Interviewer: The target is a VOC family protein from Candidatus Saccharibacteria.

Target sequence: MHALYPVTITTKITECKEFYCRLFGFEVVFEADWYVQLLHRHSGVEIGLMQPHLANQPQDLQAAFGGHGIIYSLEVADAASEYERIKSCDVAITHPLTTEAWGQTHFCVRDPSGVTVDIVQQAEENNE

Starting nanobody: DVQLVESGGGLVQPGGSLRLSCAASGRTSLIYAMGWFRQAPGKAREFVVAIRVSGITDDAVSLEGRFTISRDNAKNTVYLQINSLRPEDTAVYYCASWGPPPLGWVLPSDELFYWGQGTLVTVSS

The predicted pose of the binder on its target:
Amino acid sequence: MHALYPVTITTKITECKEFYCRLFGFEVVFEADWYVQLLHRHSGVEIGLMQPHLANQPQDLQAAFGGHGIIYSLEVADAASEYERIKSCDVAITHPLTTEAWGQTHFCVRDPSGVTVDIVQQAEENNE
Amino acid sequence: DVQLVESGGGLVQPGGSLRLSCAASGRTSLIYAMGWFRQAPGKAREFVVAIRVSGITDDAVSLEGRFTISRDNAKNTVYLQINSLRPEDTAVYYCASWGPPPLGWVLPSDELFYWGQGTLVTVSS
């Protein structure tokens, strides 16, 4: 296996493209009327966005994503700093910034297609 | 439309090196990957090497690492470094570009796969 990237089948291609590019530093690396590929160049992560109901797709790939049951976990160095930045971006916070008992600090937003994006600072291993 | 223009072909001695270039223009938003194919006289066109926008490369196993691809995204240009040239490397080398691999969709192949006109590499025996 050389790569893995999710492809979200959604009518919200333009909105999702803008969401990931503006908030999380993705860039557009392929764009057609029916498909967009995004790349986060520093990490090498890619995401695909595809229109539903394309005549040439198999029947079981015609339906749009239902908007539930997917989380993208984005690991960051400083979740509190990201939280303040994203609050200013007119994006609904679906789960507020919280430090969990096991030490992770994170918050969630939702992309326009319904994917939950969990911005996570891992617990520090700073007791040497 | 994507247009691809190869350059850098020529006559070389066995054991020598060449660097081919391929510059892309037009609708470069339709370019996810670029790569090289070659066609020797009397043979089918064969895959040589490719590079994605991410920098991930794929090469033909039979070429033993003698072919190295690189990409300048700012110039929409790929380069093919060919080392330790052999007479059997004599071929027309074609640049190509294409979109992301299909994951349960059908890409219009004529609109998303593009070819250059080719550049001849001759390795003298």

Designer: Every structure and outcome here is a computed prediction, with no measurements behind it.

Interviewer: Numbering sequentially along each chain, the first trial changes the nanobody's Leu30 to Ile. In CDR1, this leucine rests against the target's Phe30. What happens?

Designer: Predicted affinity is far lower, and the model cannot place the nanobody with confidence. Isoleucine is just as hydrophobic but branches closer to the backbone, so shape probably matters here. The starting design remains the baseline.

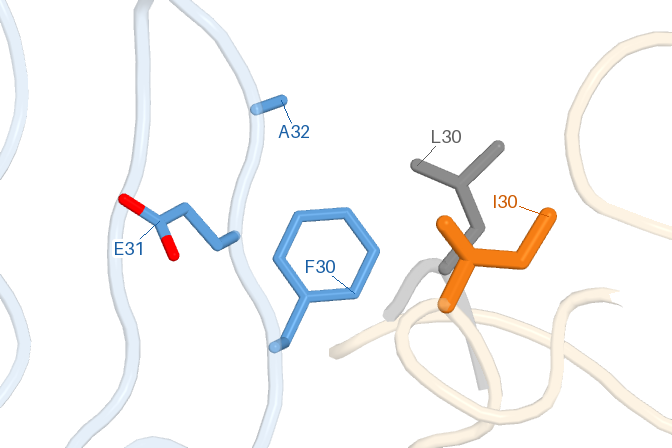
Leu30 to Ile near the target's Phe30, Glu31 and Ala32, with the old side chain gray, the new one orange and target residues blue. Only one of the repeated predictions is pictured each time, with dashes for its possible hydrogen bonds; the text follows the consensus of the predictions, so the two can differ.

Interviewer: What about Pro102 to Val? That CDR3 proline makes no lasting contact with the target.

Designer: It ranks better and becomes the baseline. Val102 forms a backbone hydrogen bond with the target's Tyr5 and packs against Tyr5, Val7 and Tyr35. The nanobody's Val106 also trades packing on the target's Asn56 for a backbone hydrogen bond to it. Replacing proline frees a backbone NH, and valine suits a hydrophobic, aromatic patch, so both features may help.

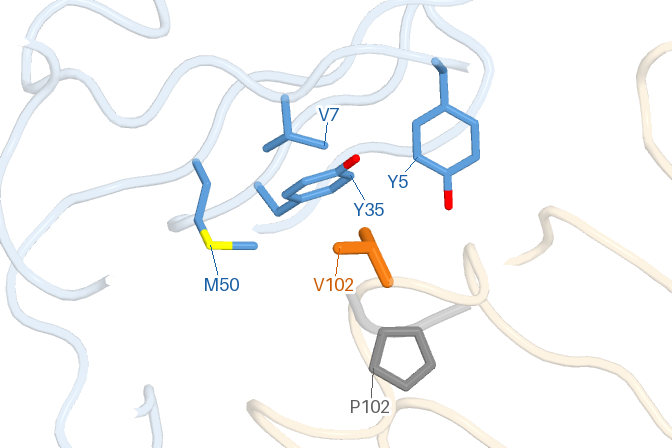
Pro102 to Val, with the target's Tyr5, Val7, Tyr35 and Met50.

Interviewer: In CDR2, Asp58 only grazes the target's His2. How does Asp58 to Tyr fare?

Designer: The mutation is expected to reduce affinity, so it is dropped. The tyrosine finds no steady partner. Losing so faint a contact hardly explains the result, but a larger side chain evidently does not guarantee more interface.

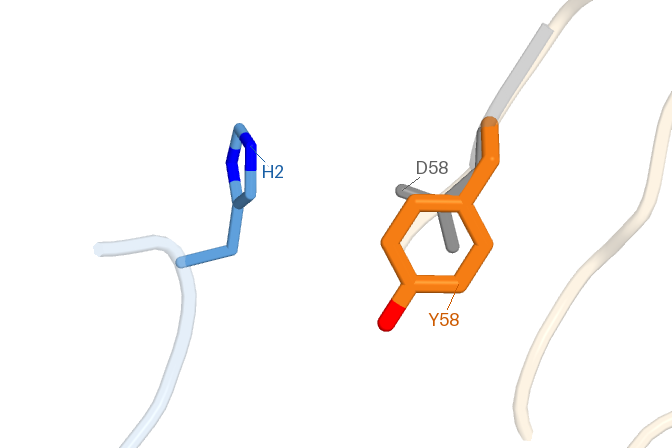
Asp58 to Tyr, with the target's His2.

Interviewer: Next come Ser29 to Asn and Gly99 to Ile together. Ser29, in CDR1, hydrogen bonds backbone to backbone with the target's Glu31, while Gly99, in CDR3, brushes the target's Phe30.

Designer: By the model, this nanobody is much less likely to bind, and no reliable pose emerges. Isoleucine might crowd a spot that glycine fits, or asparagine might disturb CDR1, but this trial cannot separate them. Neither is kept.

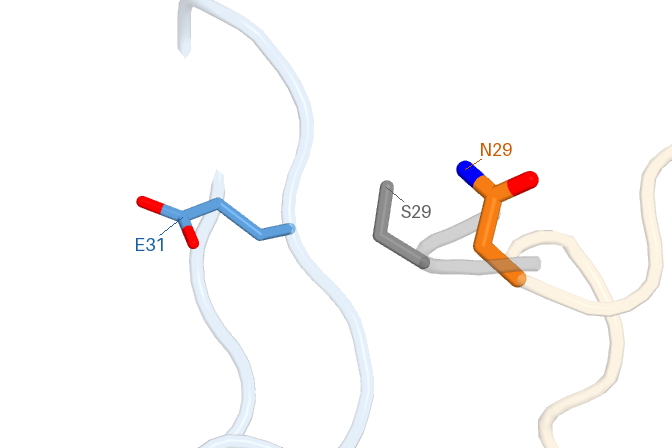
Ser29 to Asn, with the target's Glu31.

Interviewer: Suppose CDR1 takes Leu30 to Glu and Ile31 to Leu. Leu30 lies against the target's Phe30, and Ile31 lightly touches its Val29 and Phe30.

Designer: That pair ranks worse than the baseline and is discarded. Glu30 hardly reaches the phenylalanine, and Leu31 holds no steady contact. The nanobody's Ser29 also loses its backbone bond to Glu31, and its Tyr32 comes off the target's Phe30. A carboxylate is a poor partner for an aromatic face, which could loosen the loop, though either mutation may contribute.

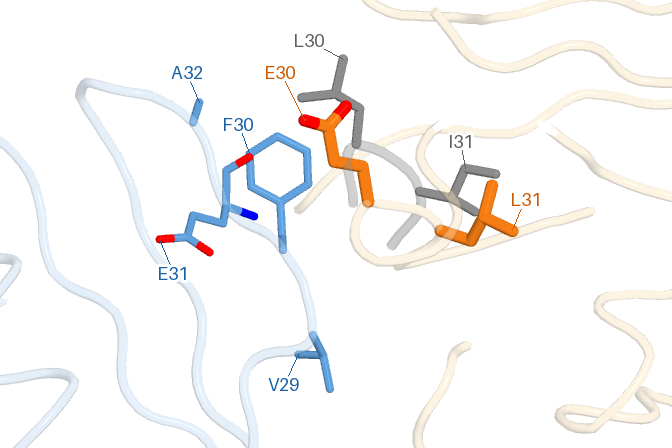
Leu30 to Glu and Ile31 to Leu, with the target's Val29, Phe30, Glu31 and Ala32.

Interviewer: How about Ser54 to Ala with Asp58 to Asn, both in CDR2? The serine packs against the target's Leu39, and the aspartate has that faint contact with His2.

Designer: Together they are predicted to be very harmful, so the baseline stands. Ala54 sits against the target's Val29 instead of Leu39, and Asn58 has no stable partner, suggesting that the loop sits differently. Both replacements of Asp58 remove its charge and appear in poorer designs, but here the loss of the serine could matter as much.

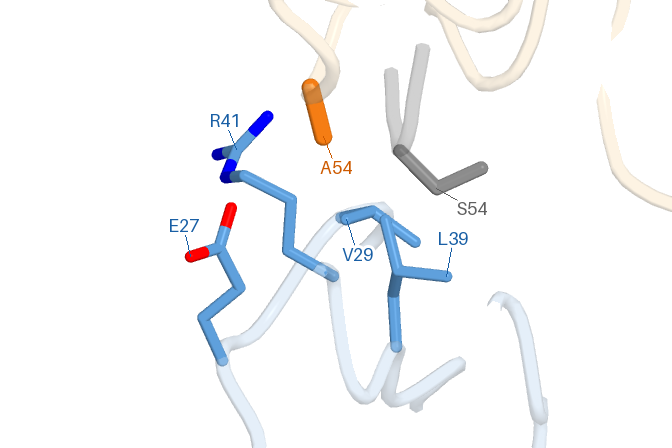
Ser54 to Ala, with the old binder laid onto the new pose and the target's Glu27, Val29, Leu39 and Arg41.

Interviewer: And Leu30 to Met, at the position that leans on the target's Phe30?

Designer: Predicted affinity ends up much lower, and leucine stays. Methionine still packs against the phenylalanine, but the nanobody's Tyr32 loses its packing on the target's Val29 and Phe30. Taken with the isoleucine and glutamate variants, this suggests that leucine's particular shape helps seat the rest of CDR1.

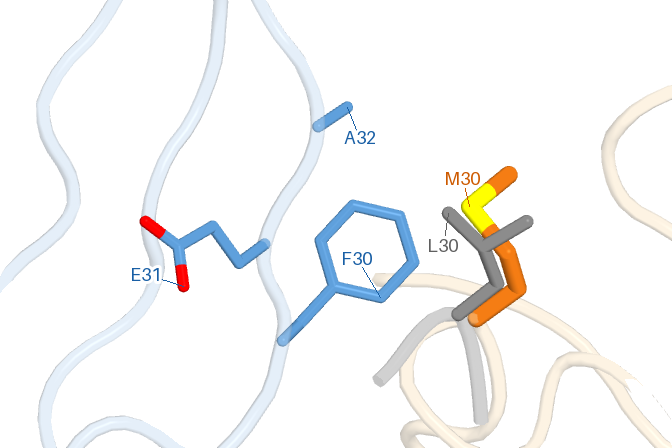
Leu30 to Met, with the target's Phe30, Glu31 and Ala32.

Interviewer: The next trial combines Ala33 to Thr in CDR1 with Phe113 to Tyr in CDR3. Neither original residue is in steady contact with the target.

Designer: The combination is expected to enhance affinity, and both mutations enter the baseline. The new residues make no steady contact either. Elsewhere, the nanobody's Val102 gains packing on the target's Met50, while Val106 loses packing on the target's Gln57. An indirect effect on loop shape is plausible, but neither mutation can be credited alone.

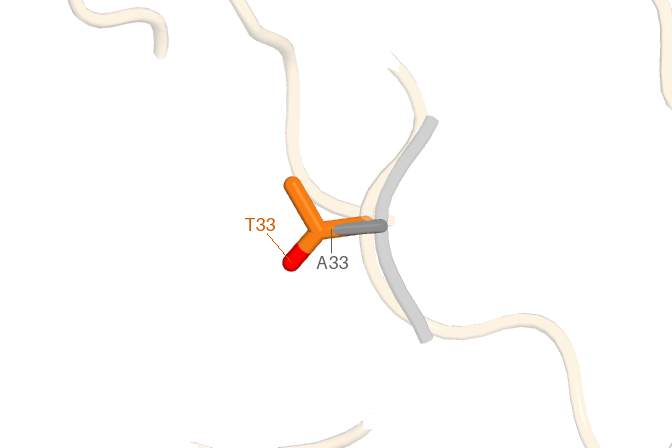
Ala33 to Thr, with no target residue close enough to be drawn.

Interviewer: What follows from Ile31 to Val plus Gly104 to Glu? Ile31 skims the target's Val29 and Phe30, and Gly104, in CDR3, has no regular partner.

Designer: Predicted affinity is higher, and this becomes the baseline. Val31 keeps the same light touches, Glu104 makes no steady contact, and the nanobody's Val106 regains its packing on Gln57. Replacing glycine might restrain CDR3, or the smaller valine might ease CDR1 into place. The contacts do not settle it.

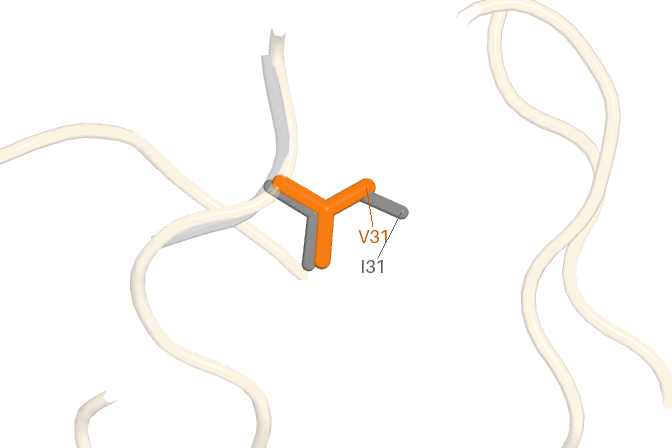
Ile31 to Val, with no target residue near enough to be shown.

Interviewer: Now Tyr32 to Arg. This CDR1 tyrosine packs against the target's Val29, Phe30, Gln37 and Glu46, and hydrogen bonds to Glu46.

Designer: It ranks far worse and is rejected. The model offers no trustworthy pose. Arginine could in principle pair with Glu46, but it probably cannot replace a ring that fills the hydrophobic space while holding a hydroxyl toward the acid.

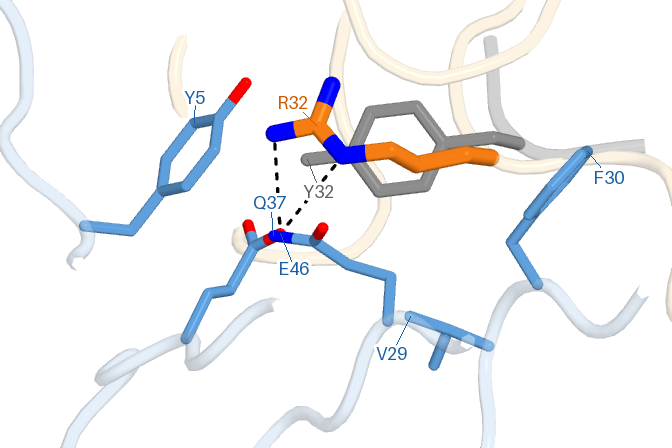
Tyr32 to Arg, with the target's Tyr5, Val29, Phe30, Gln37 and Glu46.

Interviewer: What does Tyr32 to Lys do, replacing the same packing and the same bond to Glu46?

Designer: The nanobody is again far less likely to bind, by the model, and its placement is uncertain. With both basic residues faring so poorly, a complementary charge seems no substitute for tyrosine's shape and hydrogen bond. Tyr32 stays.

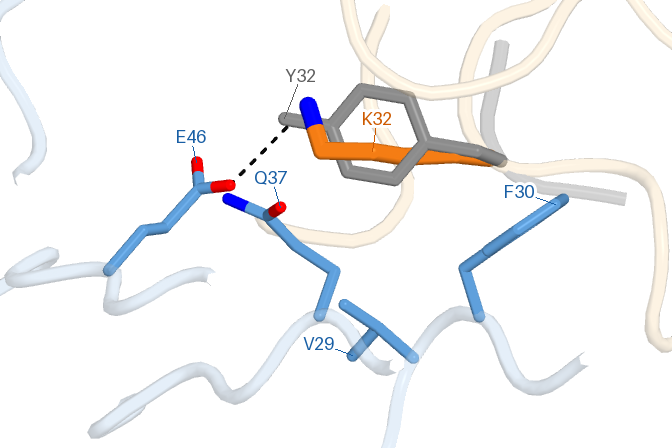
Tyr32 to Lys, with the target's Val29, Phe30, Gln37 and Glu46.

Interviewer: Then there is Ser29 to Lys, where the serine's backbone bonds to that of the target's Glu31.

Designer: This is predicted to be harmless, ranking about level with the baseline, which keeps its serine. Lys29 preserves the backbone bond and adds packing against Glu31. A bond between main chains can survive a side-chain swap, and the extra contact apparently adds little.

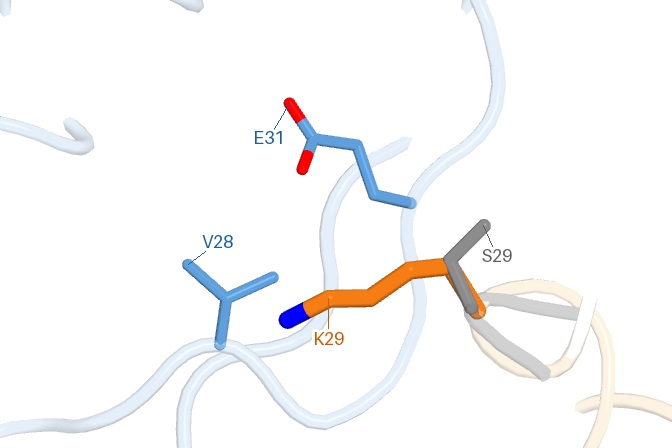
Ser29 to Lys, with the target's Val28 and Glu31.

Interviewer: What if Tyr32 to Arg comes with Val53 to Leu? The tyrosine contacts the target's Val29, Phe30, Gln37 and Glu46. Val53, in CDR2, packs on Val29 and makes a backbone hydrogen bond with the target's Arg41.

Designer: The pair is expected to reduce affinity sharply and is not carried forward. No dependable pose appears. The arginine alone does similar damage, so leucine offers no rescue, and its own effect remains unknown.

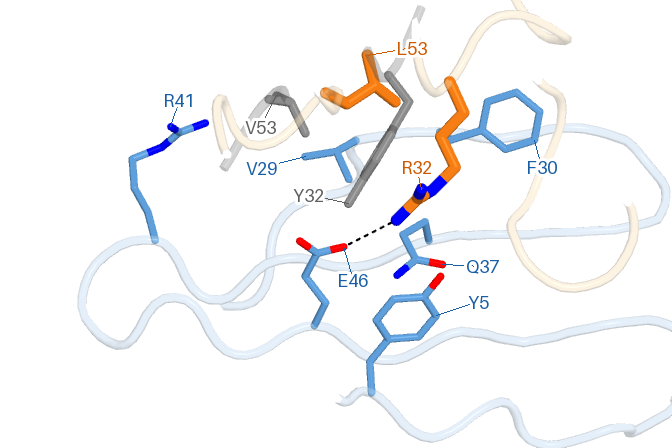
Tyr32 to Arg and Val53 to Leu, with the target's Tyr5, Val29, Phe30, Gln37, Arg41 and Glu46.

Interviewer: Consider Ser29 to Asp with Val102 to Ala. Ser29 has its backbone bond to Glu31, and Val102 bonds to the target's Tyr5 while packing against Tyr5, Val7 and Tyr35.

Designer: That design ranks worse, leaving the baseline unchanged. Both backbone bonds survive, and Ala102 still meets the tyrosines, but it no longer reaches Val7. The lost hydrophobic contact may be responsible, or Asp29 may be repelled by the target's Glu31. The trial does not distinguish them.

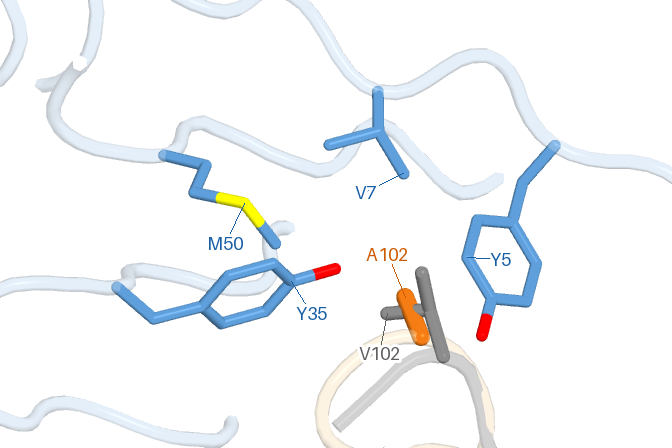
Val102 to Ala, with the target's Tyr5, Val7, Tyr35 and Met50.

Interviewer: And Gly99 to Ile by itself, where the glycine just brushes the target's Phe30?

Designer: It is predicted to be very harmful, and glycine stays. Ile99 does pack against the phenylalanine, so the contacts alone do not explain the drop. CDR3 may need glycine's small size or backbone freedom here. This mutation could also account for the earlier result with Ser29 to Asn.

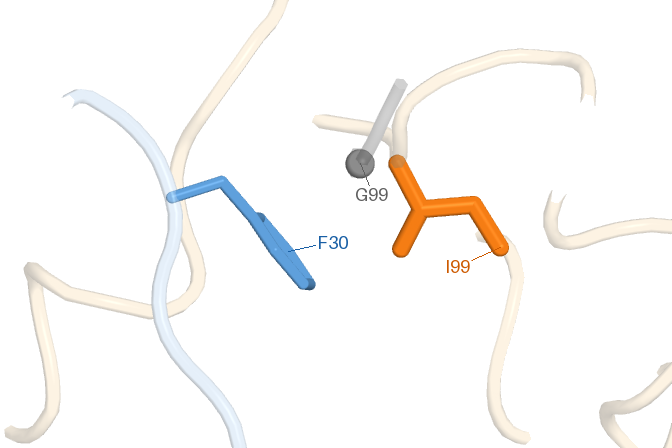
Gly99 to Ile, with the target's Phe30.

Interviewer: Which design is best overall?

Designer: The one carrying Ile31 to Val, Ala33 to Thr, Pro102 to Val, Gly104 to Glu and Phe113 to Tyr. It ranks far better than the start, with a confidently predicted interface.

Final nanobody: DVQLVESGGGLVQPGGSLRLSCAASGRTSLVYTMGWFRQAPGKAREFVVAIRVSGITDDAVSLEGRFTISRDNAKNTVYLQINSLRPEDTAVYYCASWGPPVLEWVLPSDELYYWGQGTLVTVSS

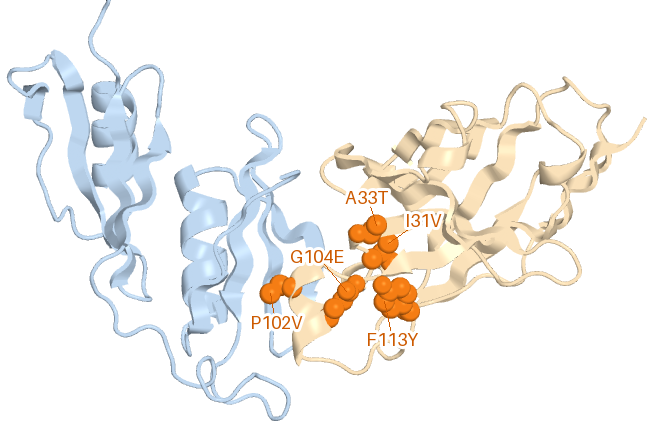
The whole final complex, with the target pale blue, the binder pale orange and side chains that differ from the start as orange spheres.

Interviewer: What does this target want from a binder?

Designer: The predictions favor hydrophobic and aromatic packing on its strands, supported by backbone hydrogen bonds. In CDR1, that means leucine at 30 against the target's Phe30, and tyrosine at 32 reaching Glu46. Position 29 bonds through its backbone and accepts serine or lysine. In CDR2, Val53 meets the target's Val29 and Arg41, and Ser54 meets Leu39.

In CDR3, the predictions favor valine over proline at 102, against the target's Tyr5, Val7 and Tyr35. Around it, Pro100 packs on the target's Phe30 and Gln37, Pro101 on Tyr5, and Leu103 on Phe30, Trp34 and Tyr35. Trp105 covers the target's Pro58 and Leu61, Val106 its Gln57 and Leu107 its Trp34, although these neighbors are never varied.

The changes to avoid, by the model, are basic residues at 32, even close substitutes for Leu30, a bulky isoleucine in place of Gly99, and tyrosine in place of Asp58.